Design review of a minibinder against a Clostridium phosphoesterase domain

The binder covers a broad surface of a calcineurin-like phosphoesterase domain-containing protein from Clostridium: an exposed strand edge, the hydrophobic residues beside it, and several helices fringed with lysine and arginine. The 67-residue minibinder pairs its first strand with that edge, lays two helices across the neighboring surface, and rests its tail against the end of a target helix.

Target sequence: MNKNLMLLLGLTITSTFIYFDNNLLKVSKYKVKSKKIPREFNNFKLMHLSDLHSKSFGKDNSKLIKKIYMENPNIIVMTGDMVNKYDTEFDEFLRLAEELSKKYAIYYIVGNHEQRLKKDNLIFLINQLRKLGIRVLNNEKIKLIKGEEFINLYGMSIPLLYYKVGKNKVNFREDTMKELLGNYNDKNYSILLTHNPLYFDTYAKYNVDLTLCGHVHGGMIRLPFIGAILSPERKFFPKYNSGEYEINKKKLIVSRGIGHSMPGIRILNRPEIVIITLSLN

Starting binder: DGSFYMEFTPPLTPEQLLRRILLVLRAAEESGDPGDAELDRDSIMNIIILYPSNRGTPSRVRYTPRQ

Predicted structure:
């Protein structure tokens, strides 16, 4: 085999991997075990979608929808940045949302991109989601009830000023969280939906059992064996960037997200759909 | 059959809404960054815009999976 053929094979292989890293959806599955999970919610399946940024997979999102239907969750949760802050129209996302809402209960929290929309556009987006029957949770709790048992689902959208970094940073503390969500004193299994994982230390102290986040996109840039290098806040080596974390038996799962907010190519960082199965043990 | 009910927390009282606005104002003062006033304003506006988000939603709703 001559040198030109070997070079052509190398370029083809490299181009193929880059293509899959940007276009081939990954389904990441987690089993979350806790004795606090009620029997009626054993094997209860949540699909965690995050950071779509108005991206479409196939015509009318057909590839994404097909993956979702194949997994067939009990509920879908959307943890923000489903659209871009510069968007003035939301047709791609709303068409996806409409199709999914025909089959699944959907719970939505706003991310920093929604919060940065022009306010008329934010109002429009939220109203359209509500017309589809999608529950927009803004600093509130709901109960998911089966028989005499329930689990709690909290939705929290931290104010934008808590996204500041550096010397002007304002820390998101336990009393801040209590002001937004009230005092936590609940024996039932509780899931927190919020966009930014930065304050997981605080979320764990608030005592929710499972926190689902996005925002970091796996660190925007990832290297083999090293992981995330750069966060959306331009912070090197972000602590909570993708996957599963734990503090005092409280879990955090950070989605790598489905789309991207900036010009860029995903490298070793495939678009991600997250499935979480609750398990009684 | 996989059905479940949703039960919502009651809407905020005016006092609770005010406390959330004051939370943002205190955090902005703690930041000490008057040059980021647009971000602080957006934080307050979003509290107001999103406050009525679940008004009119029934306190308890049943979901039955479709097949």
């Amino acid at each position: 085999m001559n040198k030109n053929l070997m070079l052509l094979l190398g370029l083809t292989i490299t181009s193929t991997f880059i293509y899959f890293d940007n276009n081939l959806l990954k389904v990441s599955k987690y089993k979350v075990k806790s004795k606090k999970i009620p029997r009626e919610f054993n094997n209860f399946k949540l699909m965690h979608l995050s950071d779509l940024h108005s991206k479409s997979f196939g015509k009318d999102n057909s590839k994404l929808i097909k993956k979702i239907y194949m997994e067939n969750p009990n509920i879908i949760v959307m943890t923000g940045d489903m659209v871009n802050k510069y968007d003035t129209e939301f047709d791609e996302f709303l068409r996806l949302a409409e199709e999914l809402s025909k089959k699944y209960a959907i719970y939505y929290i706003v991310g920093n991109h929604e919060q940065r929309l022009k306010k008329d556009n934010l109002i429009f987006l939220i109203n359209q989601l509500r017309k589809l029957g999608i529950r927009v949770l803004n600093n509130e709790k709901i109960k998911l009830i089966k028989g005499e048992e329930f689990i709690n689902l909290y939705g929290m959208s931290i104010p934008l000023l808590y996204y500041k970094v550096g010397k002007n940073k304002v820390n998101f503390r336990e009393d801040t969280m209590k002001e937004l969500l009230g005092n936590y004193n609940d024996k039932n299994y509780s899931i927190l939906l919020t966009h930014n994982p930065l304050y997981f230390d605080t979320y764990a102290k608030y005592n929710v059992d499972l926190t689902l986040c996005g925002h970091v996109h796996g660190g925007m840039i990832r290297l083999p064996f090293i992981g995330a290098i750069l966060s959306p806040e331009r912070k090197f080596f972000p602590k909570y960037n993708s996957g599963e974390y734990e503090i005092n038996k409280k879990k955090l799962i950070v989605s790598r997200g489905i789309g991207h907010s900036m010009p860029g190519i995903r490298i070793l960082n495939r678009p991600e759909i997250v499935i979480i199965t609750l398990s009684l043990n | 059959d996989g059905s479940f009910y949703m039960e919502f927390t009651p809407p905020l009282t005016p006092e609770q809404l005010l406390r959330r606005i004051l939370l943002v104002l205190r955090a902005a003062e703690e930041s000490g960054d008057p040059g980021d006033a647009e971000l602080d304003r957006d934080s307050i506006m979003n509290i107001i815009i999103l406050y009525p988000s679940n008004r009119g939603t029934p306190s308890r709703v049943r979901y039955t999976p479709r097949q």

The structures here are computed rather than measured, and every effect on binding is a prediction drawn from them. Each round is compared with the baseline, the best design so far.

With F4M and N54S, the predicted association with the target seems to hold. In the binder's first strand, F4 lies against target I75, L144 and K146; methionine keeps K146 and trades the others for target F44, suggesting that either hydrophobic side chain serves. Position 54, in the second helix, makes no lasting contact either way. Neither mutation is kept.

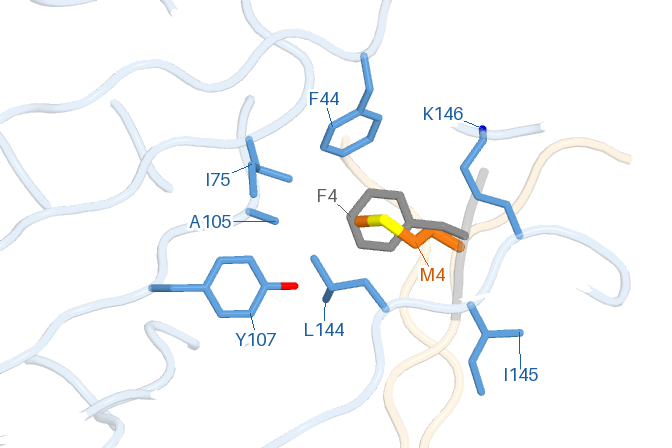
F4M beside target F44, I75, L144 and K146, with the old side chain gray, the new one orange and target residues blue. Each close-up shows one of several predicted models, with close polar atoms joined by dashes; a bond that most other predictions lack is treated as absent in the text.

The S43D variant is predicted to bind more tightly than the baseline. This serine in the second helix hydrogen-bonds to the backbone of target L160 and L161. Aspartate keeps both bonds and also nestles against P159 and L160. A carboxylate is a good partner for backbone NH groups at the start of a helix, which may explain the gain, even as binder D40 loses its salt bridge to target K164. S43D enters the baseline.

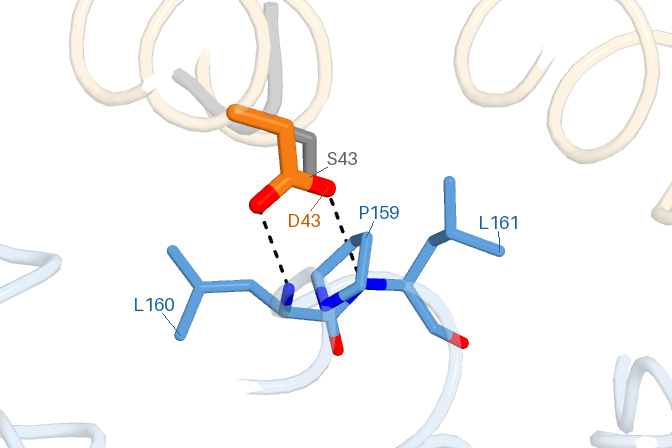
S43D beside target P159, L160 and L161.

The computed verdict on D43T with Y63E is unchanged binding. Threonine still touches target P159 but gives up both backbone hydrogen bonds. In the second strand, E63 loses the tyrosine's bonds to the backbone of target K103 and A105 and its contact with Y104, while gaining a salt bridge to R135. Gains and losses may cancel, but the round cannot separate them. Both mutations are dropped.

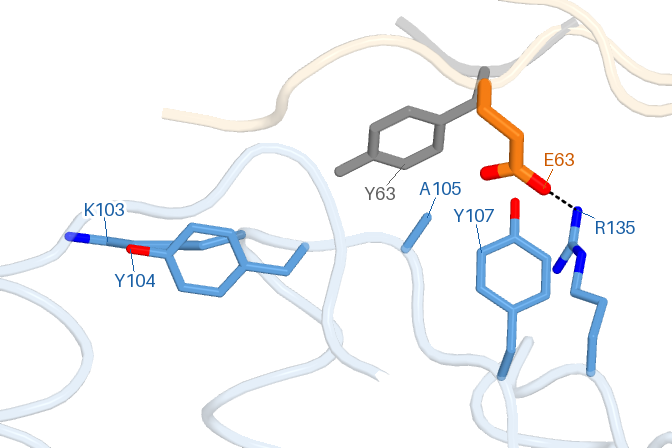
Y63E beside target K103, Y104, A105 and R135.

Introducing M45W and T57W keeps the predicted affinity where it is. In the second helix, W45 leans on target K119 just as methionine does, while W57 gives a previously unengaged loop position a contact with target R135. The extra bulk brings no evident benefit, and the baseline stays.

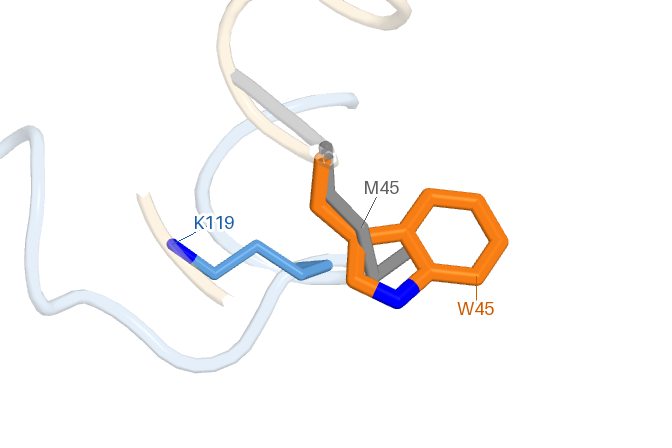
M45W beside target K119.

Relative to the baseline, Y5F with R20K makes the modeled interaction neither stronger nor weaker. F5 retains the backbone pairing and side-chain contact with target I145, so the tyrosine hydroxyl looks dispensable. In the first helix, R20 bonds to the backbone of target N139 and L180, whereas lysine bonds to that of E179 and L180. Neither mutation carries forward.

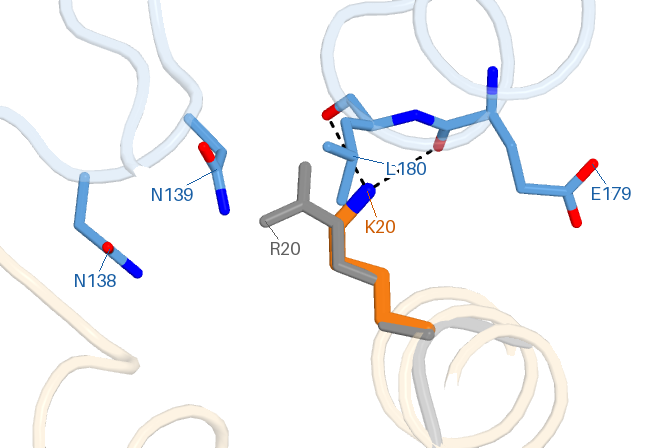
R20K beside target N139, E179 and L180.

With E7D, the modeled association appears to hold steady. Both residues pair with target K143 through the backbone and rest against it, so the shorter side chain leaves the strand pairing intact. E7 stays.

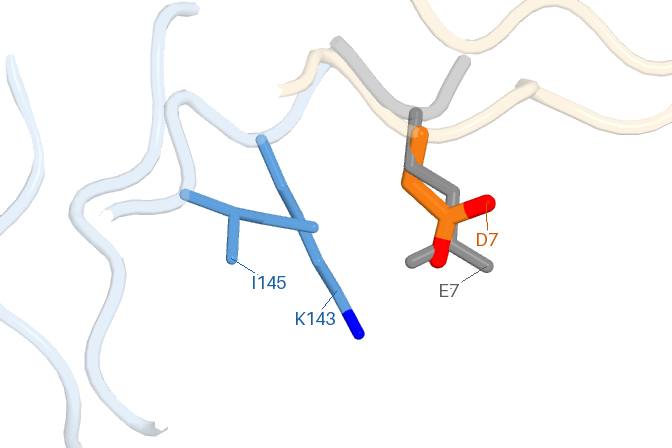
E7D beside target K143 and I145.

The variant carrying V61W and R66L is predicted to be on par with the baseline. V61, in the second strand, only grazes target R135, and tryptophan finds no stable partner. In the tail, leucine settles against target K102, where arginine merely brushes K102 and K103. Neither is adopted.

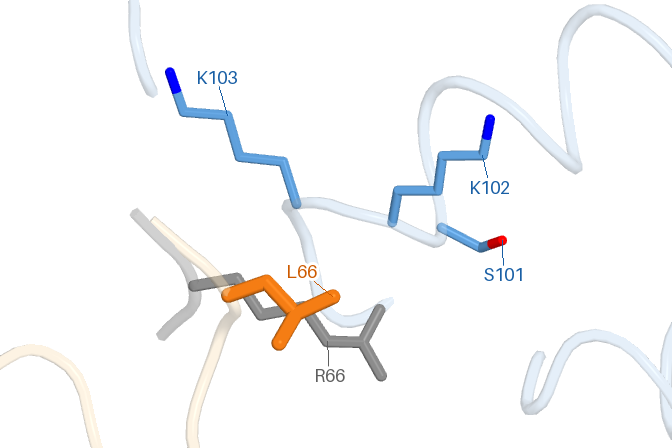
R66L beside target S101, K102 and K103.

For R66Y, the verdict is no change in predicted binding. Tyrosine replaces the arginine's glancing contacts by lying against target K103, apparently too small a difference to matter. The baseline is unchanged.

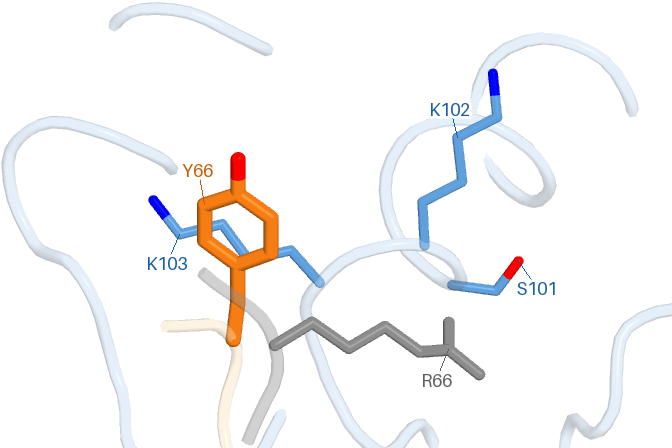
R66Y beside target S101, K102 and K103.

Introducing E7Q preserves the expected affinity. Glutamine makes the same backbone bond and contact with target K143 as glutamate. Together with E7D, this suggests that neither the charge nor the exact length is critical here. E7 is retained.

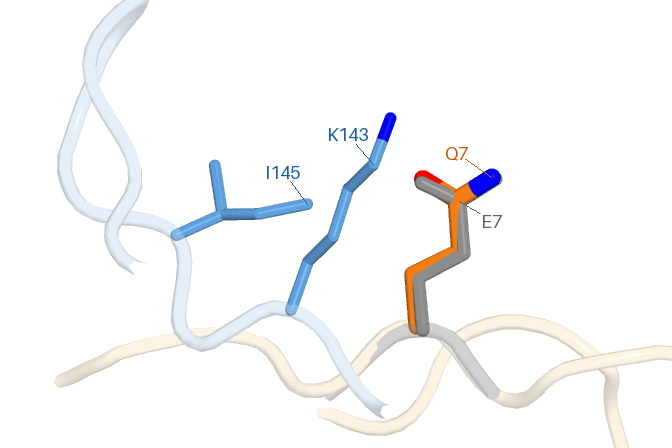
E7Q beside target K143 and I145.

Relative to the baseline, Y5D makes the predicted interaction stronger. The backbone bond to target I145 survives, while the ring's contact with it is lost, so the contacts do not explain the gain. An acid may suit a target strand carrying K143 and K146, although no salt bridge appears. Y5D joins S43D in the baseline.

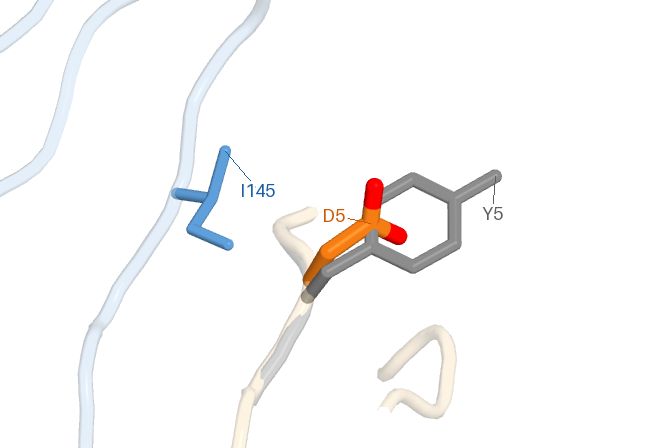
Y5D beside target I145.

With E30H and D43R, the predicted association deteriorates sharply. In the baseline, E30 in the first helix touches target V170 and forms a salt bridge with R173, while D43 holds the backbone of target L160 and L161. The variant cannot be placed reliably on the target, so its contacts are unknown. Histidine probably weakens the salt bridge, and arginine may be too large and positive for a site that accepts serine, aspartate and threonine. Either or both could be responsible, and neither is kept.

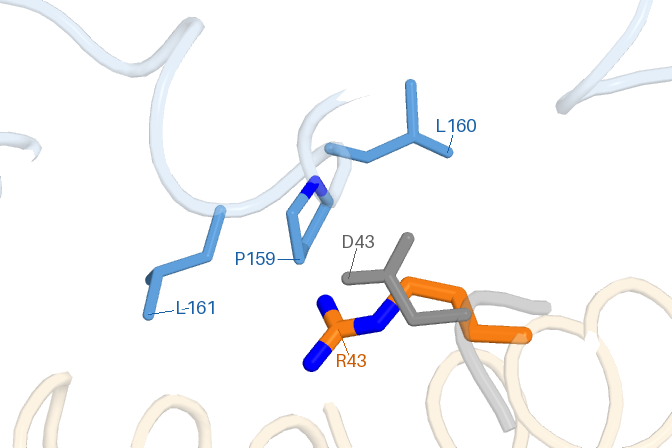
D43R beside target P159, L160 and L161.

The T57R and R66P variant is computed to be tighter than the baseline. Loop position 57 has no persistent contact before or after, and position 66 shifts from target K102, where arginine rests in this baseline, to K103. These contacts say little about the gain. Proline may stiffen the tail, but neither mutation can be credited alone. Both carry forward.

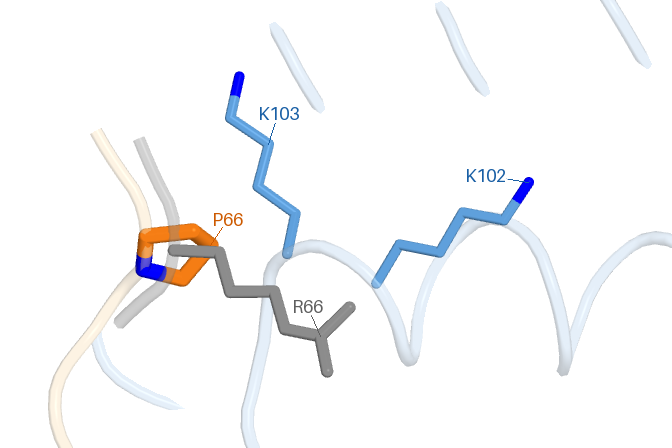
R66P beside target K102 and K103.

The modeled verdict on L50F with S53M is improved binding. Both sit in the second helix. F50 keeps the leucine's contacts with target I126 and N138 but loses V110 and a backbone hydrogen bond to R130. Where S53 hardly reaches R130, methionine lies against I126 and R130 and makes a backbone hydrogen bond to the latter. The pair plausibly covers this target helix better, although binder I49 loses touch with target L122. Both join the baseline.

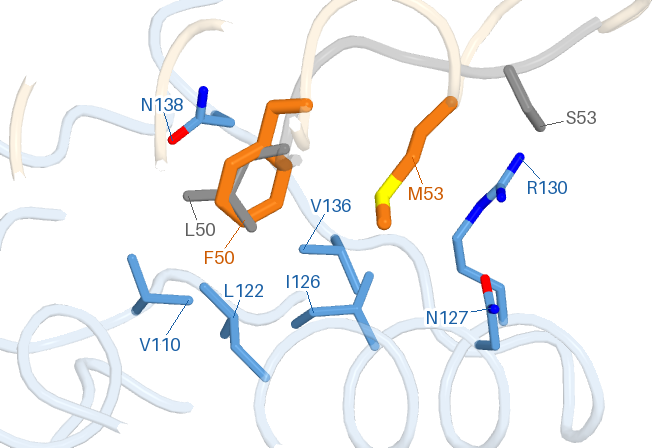
L50F and S53M beside target V110, I126, R130 and N138.

Introducing D5E leaves the predicted affinity level. Glutamate keeps the backbone bond to target I145 but lacks the side-chain contact that aspartate makes with it in this baseline. Either acid appears acceptable, and D5 stays.

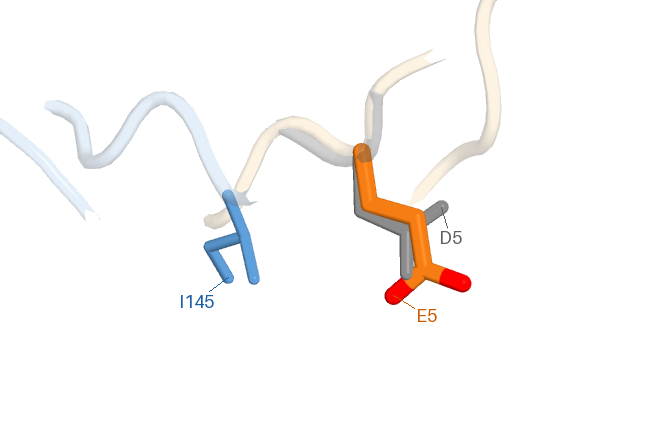
D5E beside target I145.

Relative to the baseline, P66Y makes the computed interaction far weaker. Proline rests on target K103, whereas tyrosine finds no lasting hold. The first strand also suffers: binder F4 leaves target I75 and L144, and binder D5 loses its backbone bond to I145. Binder R57 comes close to the like charges of target R130 and R135. Since tyrosine is tolerated at 66 in an earlier baseline, the penalty probably reflects a wider rearrangement in this sequence context. P66 stays.

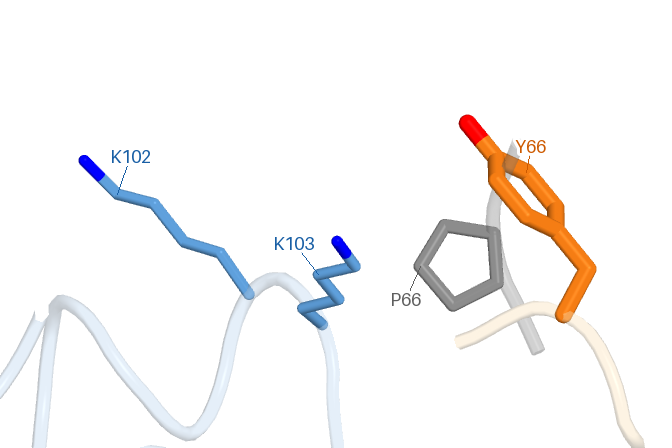
P66Y beside target K102 and K103.

The best design in the series carries Y5D, S43D, L50F, S53M, T57R and R66P. It ranks far above the start in predicted binding, and its interface is modeled with confidence.

Final binder: DGSFDMEFTPPLTPEQLLRRILLVLRAAEESGDPGDAELDRDDIMNIIIFYPMNRGRPSRVRYTPPQ

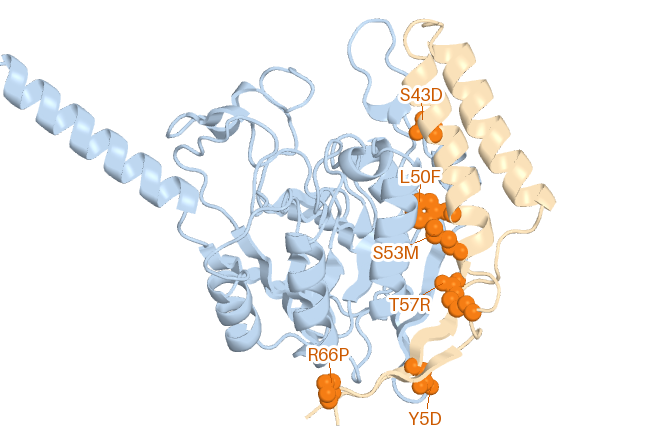
The whole final complex, with the target pale blue, the binder pale orange and side chains that differ from the start as orange spheres.

The predictions favor a binder whose positions 5, 7 and 9 pair through the backbone with target I145, K143 and K141, supported by hydrophobic side chains at 4, 6 and 8. They prefer an acid at 5, while 7 accepts glutamate, aspartate or glutamine. In the second helix they favor aspartate at 43, facing the backbone of target L160 and L161, and phenylalanine at 50 together with methionine at 53 over target I126. Binder E30, D36 and D42 meet target R173, K164 and K119 in the final model, though none is tested alone, and binder Y63 lies on target Y104 and A105.

Proline at 66 is favored alongside arginine at 57, which reaches target E140 in the final model. The predictions argue against combining histidine at 30 with arginine at 43, and against exchanging the tail proline for tyrosine. Variants with tryptophan at 45, 57 or 61 offer no expected gain.